# Mutating a minibinder against a PIN domain protein

The target is a PIN domain-containing protein from the TACK group.

Target sequence: MIVDTTYLLPLARIRVRTDLLKMVVEGNVRRRVELGDIKVSAISLFELQAKASRLGIPPEYVVDAVSAVLDAFTVIPYYREDVVKMAHELNKRLNDYIDSVILATAVAQREPLVTEDGLVHALRETIRGEYGIEVLRYDDLVK

Starting binder sequence: MTKEERYRKYARLLSGPAKILFILAARDAKSPGFDAETFVNAVKDPESRERLRRLLEEYLEEEQ

Predicted structure:
């Protein structure tokens, strides 16, 4: 499955309500999800660093988080032809290129996307019908 | 060395899913009810899991 940047933030000491990775580690999930099943867009590493910088997170925590993502998860280049083409198409609806890249990555990989984004969820049935992928949120996965 | 500092040291020495586990363990090291064994048991690879157990045992011995 592809997870958006929100679920990576706790690795850099940024607190979020939707601490998916902790729940996966603890086995508190409704479906079979393991850390080895997690994929991310490389653009989420940039977004993580930028957010951590705005929040004044000590850089050593940010380095640890980025290193862990690179070591533990499948990281998909955002510059792949299939991702770029799909992201430009999706951006016409989303008007948010980073979210469009992340969703395009899920489409290109034929994987579910996990996101809390309200607009992506509002388009969930269209995304399922047109691109054949499921859009999930924290509450769909965590017991 | 605190639990947090030790878990960060372990995370830097490890690779793959184990790195995630010890980063989260370091974040939560001071929380009541934190259980590092839960994190270790989530690791599927038997060799990595056993290495993590030995690191945790090492830490517990040093605390004594």
């Amino acid at each position: 499955m592809i997870v958006d940047t929100t679920y990576l933030l706790p690795l850099a000491r940024i607190r979020v309500r939707t601490d998916l990775l902790k729940m996966v580690v603890e086995g508190n999930v409704r479906r079979r999800v393991e850390l080895g099943d997690i994929k991310v867009s490389a653009i989420s590493l940039f977004e993580l660093q930028a957010k951590a910088s705005r929040l004044g997170i000590p850089p050593e925590y940010v380095v640890d988080a980025v290193s862990a993502v690179l070591d533990a998860f499948t990281v998909i280049p955002y510059y792949r032809e299939d991702v770029v083409k799909m992201a430009h198409e999706l951006n016409k609806r989303l008007n948010d290129y980073i979210d469009s890249v992340i969703l395009a990555t899920a489409v290109a990989q034929r994987e579910p996307l996990v996101t809390e984004d309200g607009l992506v969820h509002a388009l969930r049935e269209t995304i399922r019908g047109e691109y054949g992928i499921e859009v999930l949120r924290y509450d769909d996965l965590v017991k | 060395m605190t639990k947090e500092e030790r878990y960060r040291k372990y995370a830097r020495l490890l690779s793959g899913p184990a790195k995630i586990l010890f980063i989260l363990a370091a974040r939560d090291a001071k929380s009541p009810g934190f259980d590092a064994e839960t994190f270790v048991n989530a690791v599927k690879d038997p060799e990595s899991r056993e290495r993590l157990r030995r690191l945790l045992e090492e830490y517990l011995e040093e605390e004594q």

All structures and binding outcomes here are computational predictions, and none has been measured.

## 1. R27->A

Binder R27, on helix 2, formed a salt bridge with target D19 and lay against R13, close to the like-charged K22. With alanine there, predicted affinity fell sharply. The mutant could not be placed reliably on the target, probably because a methyl group supplies neither the charge nor the reach of arginine.

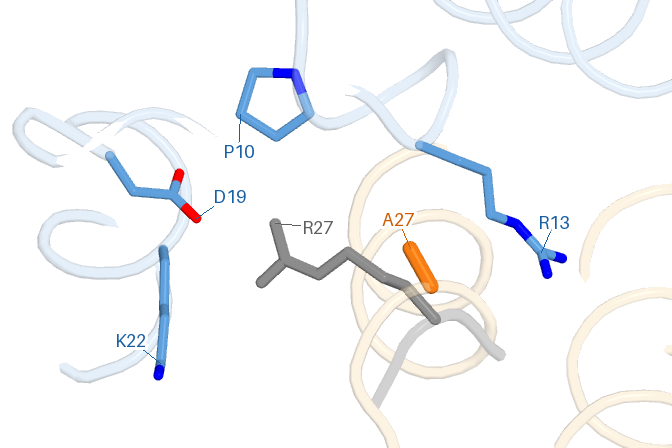
R27->A near target P10, R13, D19 and K22, with the old side chain in gray, the new one in orange and target residues in blue. Dashes in these pictures mark polar contacts in a single prediction; only those that persist from model to model count as bonds in the text.

## 2. D28->N

Next along helix 2, D28 made a salt bridge with target K22. The mutant underperformed in silico. Asparagine still touched K22 but, being neutral, could not form the ion pair. That loss may explain the result, although helix 1 contacts also shifted and binder E4 lost its salt bridge to target R13.

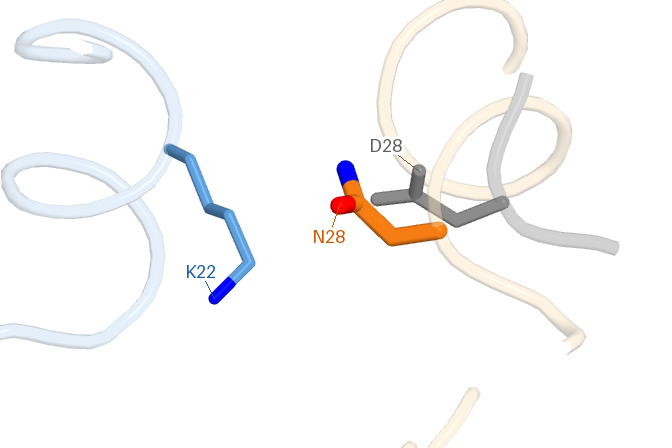
D28->N beside target K22.

## 3. Y7->T

Y7, on binder helix 1, had no consistent contact with the target. Threonine was predicted to improve binding, and this mutant became the incumbent. T7 touched target R13, while binder E4 gained contact with target Y61, and binder R8 with E60 and D64. Removing the bulky ring may have let helix 1 settle better, despite the loss of the salt bridge between E4 and R13.

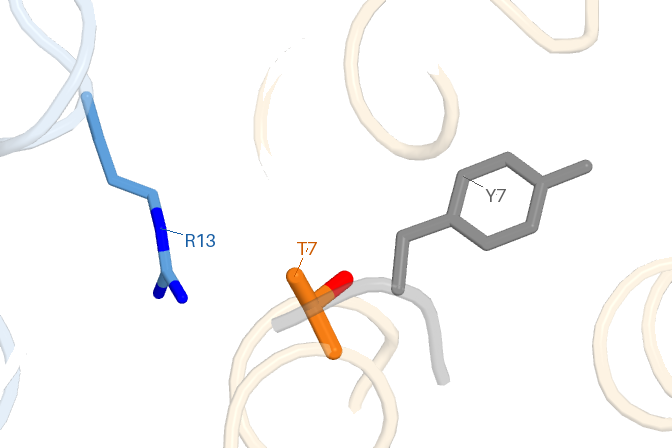
Y7->T near target R13, with the old binder superimposed on the new pose.

## 4. R27->A

In the incumbent carrying T7, R27 still paired with target D19, but now rested against R15, with K22 nearby. Alanine ranked far worse on this background too, again yielding no trustworthy complex. The arginine apparently contributed more than its positively charged neighbors cost.

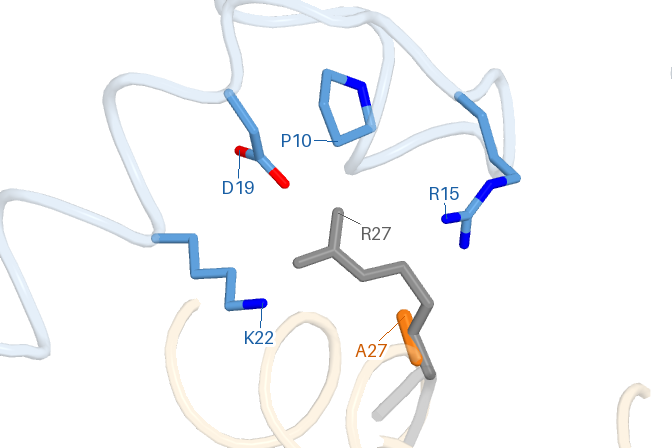
R27->A with target P10, R15, D19 and K22.

## 5. R27->K

This mutation kept the positive charge at the position that paired with target D19 and touched R15. It was predicted to weaken binding severely. Lysine retained the D19 salt bridge but lay against target P10 instead of R15. Charge alone therefore seemed insufficient: arginine's flat guanidinium group, which can donate hydrogen bonds in several directions, may have suited the site better.

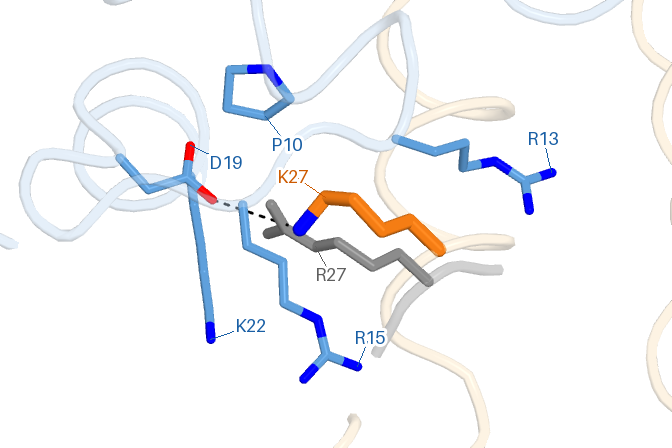
R27->K among target P10, R13, R15, D19 and K22.

## 6. E4->Q

E4, near the start of binder helix 1, leaned on target Y61. Predicted affinity was essentially unchanged, and the incumbent stayed. Glutamine kept the Y61 contact, suggesting that it depended on the side chain's shape more than its charge.

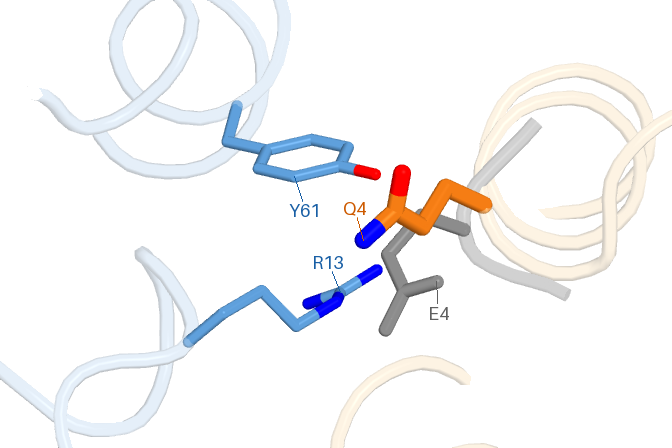
E4->Q near target R13 and Y61.

## 7. I20->L

I20, on helix 2, sat in a hydrophobic patch formed by target L11, A68, A72 and F73. The leucine mutant outperformed the incumbent in silico and replaced it. L20 touched L11, A72 and F73, while binder K19, I23 and T38 gained contacts with target S67, D64 and V25, respectively. Leucine branches farther from the backbone than isoleucine, which may have seated the helix more snugly.

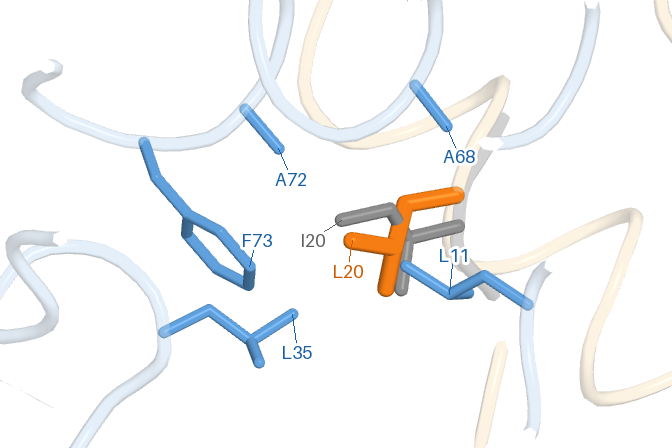
I20->L with target L11, L35, A68, A72 and F73.

## 8. I23->N

One helical turn along, binder I23 contacted target L11 and D64. Asparagine was predicted to impair binding heavily, and the mutant's position on the target became uncertain. A polar amide was probably a poor partner for L11, since burying it costs hydrogen bonds to water.

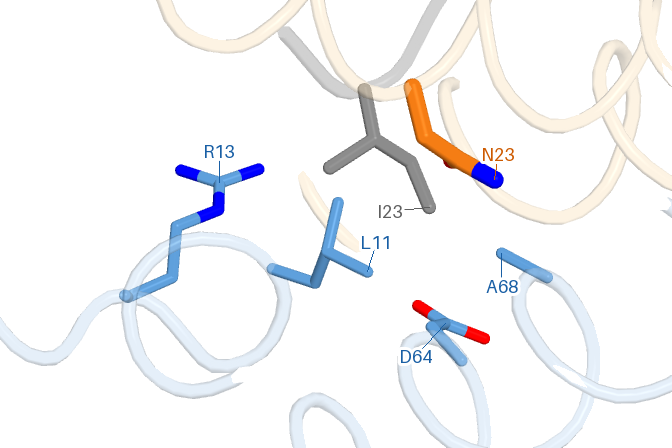
I23->N near target L11, R13, D64 and A68.

## 9. I23->L

Here the isoleucine touching target L11 and D64 was exchanged for its isomer. The mutant ranked worse. Leucine kept the D64 contact but lost L11, suggesting that shape mattered as well as hydrophobicity. The swap that had helped at position 20 did not transfer to this site.

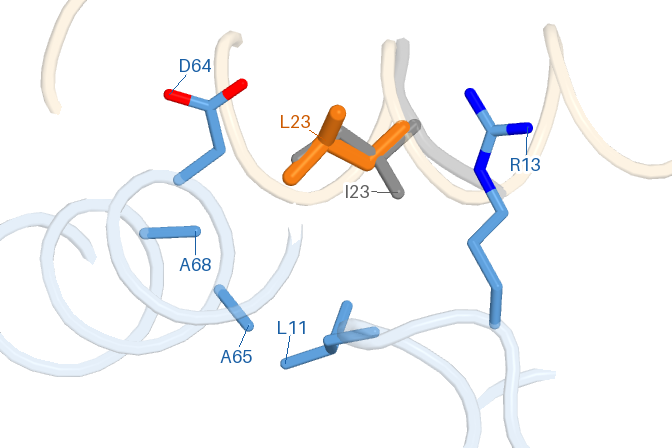
I23->L with target L11, R13, D64, A65 and A68.

## 10. G16->H

G16, in the binder loop before helix 2, hydrogen-bonded to target D71 through its backbone. Predicted affinity dropped steeply with histidine, and no dependable bound arrangement emerged. Glycine allows close approaches and backbone angles that other residues resist, and the loop may have needed either.

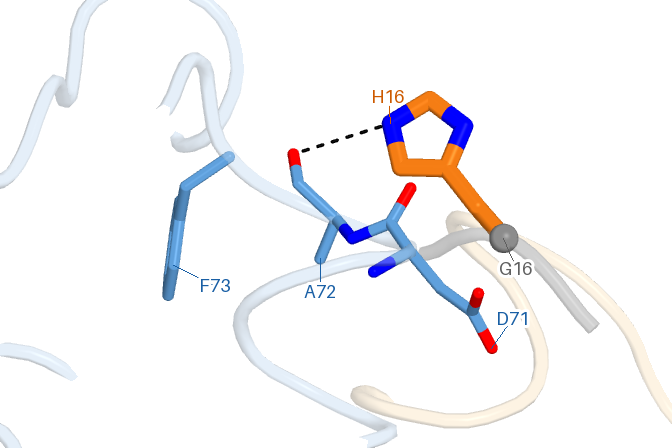
G16->H near target D71, A72 and F73.

## 11. I23->D

This mutation put an acid in place of the isoleucine that met target L11 and D64. The mutant underperformed by a wide margin in silico and could not be docked with confidence. Aspartate likely shared asparagine's mismatch with L11, with possible repulsion from D64 added.

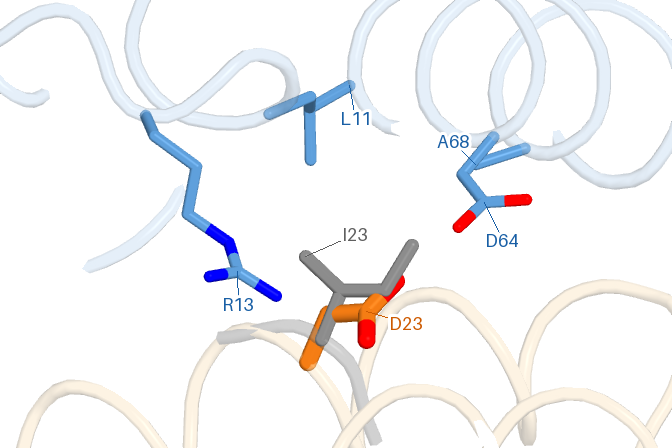
I23->D near target L11, R13, D64 and A68.

## 12. L24->I

L24, on binder helix 2, nestled against target L11 and L21. Isoleucine ranked far worse. It retained both contacts and added target K22, so the contacts did not explain the decline. Branching close to the backbone may have strained the helix or its fit.

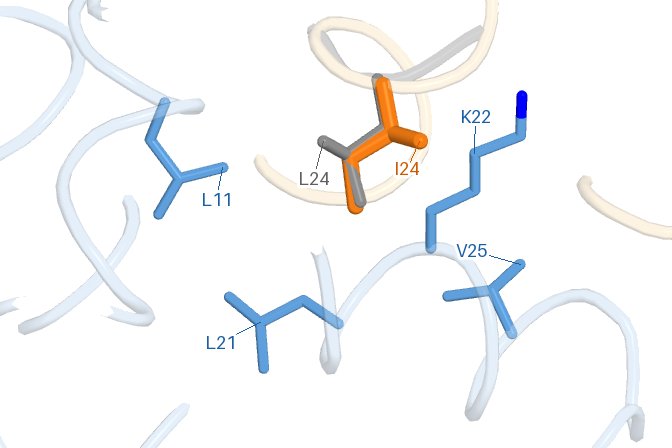
L24->I with target L11, L21, K22 and V25.

## 13. K19->F

Binder K19, early in helix 2, lay along target S67 and A68 and hydrogen-bonded to S67. Phenylalanine was predicted to weaken binding. The ring touched D64, S67 and A68 but could not keep the hydrogen bond. Broader contact apparently did not make up for losing a polar, positive group between target D64 and D71.

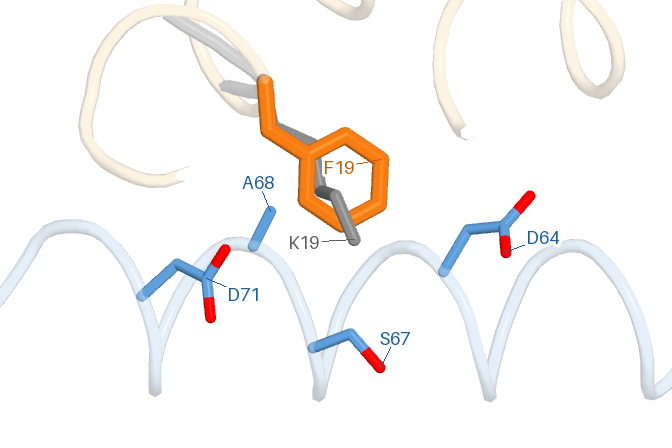
K19->F beside target D64, S67, A68 and D71.

## 14. P17->A

P17, at the start of binder helix 2, only grazed target D71 and A72. The mutant ranked about level with the incumbent and was not kept. Alanine just brushed A72, consistent with a peripheral position where the proline ring contributed little.

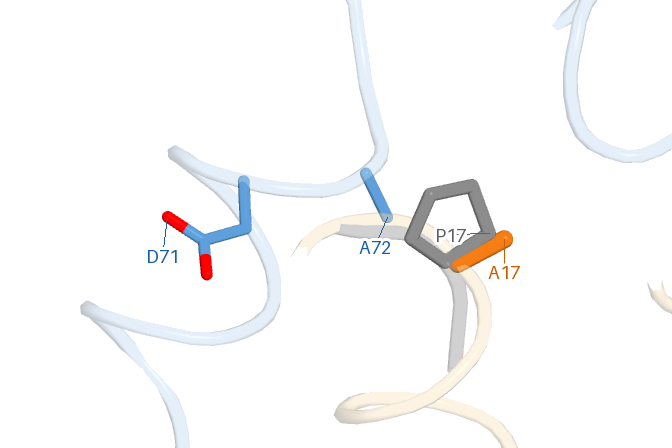
P17->A near target D71 and A72.

## 15. L21->K

Binder L21, on helix 2, made hydrophobic contacts with target V25 and L35. With lysine, predicted affinity fell drastically, and the modelled complex was unreliable. These nonpolar side chains offer nothing to compensate a charge, which probably made lysine costly to bury.

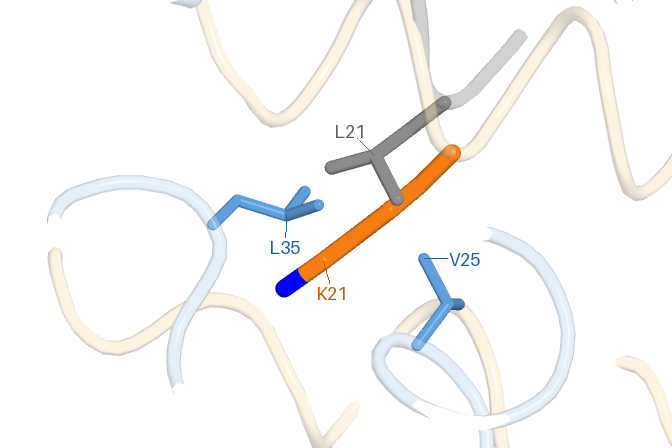
L21->K facing target V25 and L35.

## 16. I23->M

Methionine offered an unbranched, nonpolar replacement for the isoleucine against target L11 and D64. It made no appreciable difference to predicted binding, so the incumbent stood. Like leucine, M23 kept D64 and lost L11, but it also reached target A68. That extra contact, available to a flexible chain, may have offset the loss.

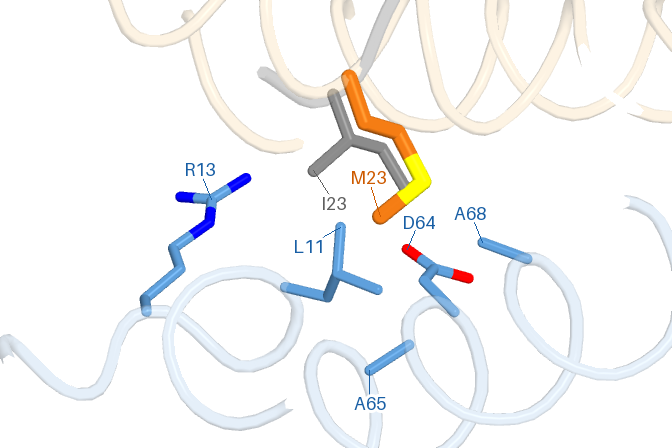
I23->M with target L11, R13, D64, A65 and A68.

## 17. R8->H

R8, on binder helix 1, touched target E60 and D64 and formed a salt bridge with D64. Histidine was predicted to strengthen binding greatly, making this mutant the incumbent. H8 kept both contacts, with a hydrogen bond to D64 replacing the salt bridge. Binder E4 also met target P58 and E60, despite sharing the latter's charge. The compact ring may have let helix 1 lie closer to the target.

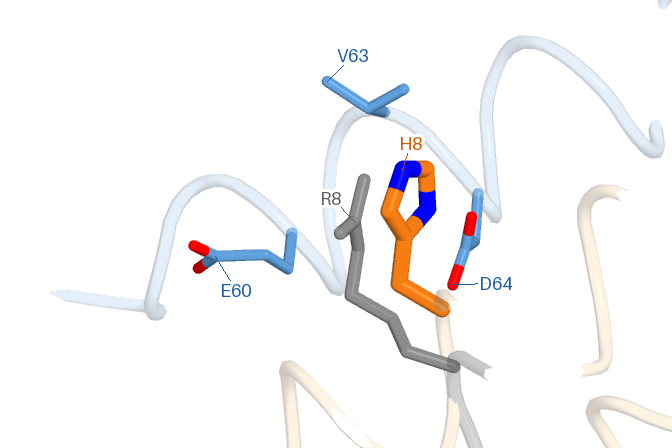
R8->H with target E60, V63 and D64.

## 18. G16->K

The loop glycine still hydrogen-bonded through its backbone to target D71, an acid that lysine could in principle pair with. The mutant ranked far worse. K16 scarcely reached D71 and the backbone bond was gone, while binder A11 lost contact with target D64, and binder L20 with A68. As with histidine, adding a side chain seemed to disrupt the loop's close fit.

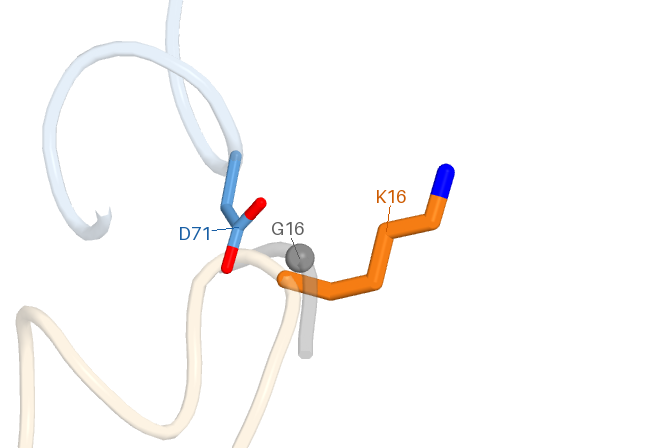
G16->K beside target D71.

## The final design

The best design carried Y7->T + R8->H + I20->L. It ranked far better than the starting binder, and its interface was predicted with confidence.

Final binder sequence: MTKEERTHKYARLLSGPAKLLFILAARDAKSPGFDAETFVNAVKDPESRERLRRLLEEYLEEEQ

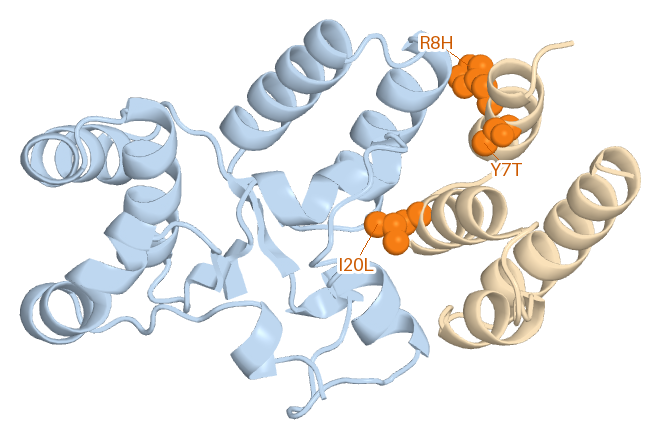
The final complex, with the target in pale blue, the binder in pale orange and side chains that differ from the start as orange spheres.

## What this target wants from a binder

The predictions favor a hydrophobic face on binder helix 2 with closely matched shapes. Leucine suited position 20, against target L11, A68, A72 and F73; position 21, against V25 and L35; and position 24, against L11 and L21. Position 23 accepted isoleucine or methionine.

Around that face, they favor specific polar partners: binder R27 for target D19, binder D28 for target K22, and binder K19 for target S67 and D71. Position 16 did best as glycine, with its backbone bonded to D71. On helix 1, smaller residues were preferred: T7, which ended up against target Y61, and H8, hydrogen-bonded to target D64. Binder positions 4 and 17 each tolerated the substitution tried, while the contacts from helix 3 and the following loop went untested.

The predictions argue against polar or charged residues in the hydrophobic face, bulk at position 16, and removing the charge at positions 19, 27 or 28. Even conservative swaps call for care, since I23->L, L24->I and R27->K all lowered predicted affinity.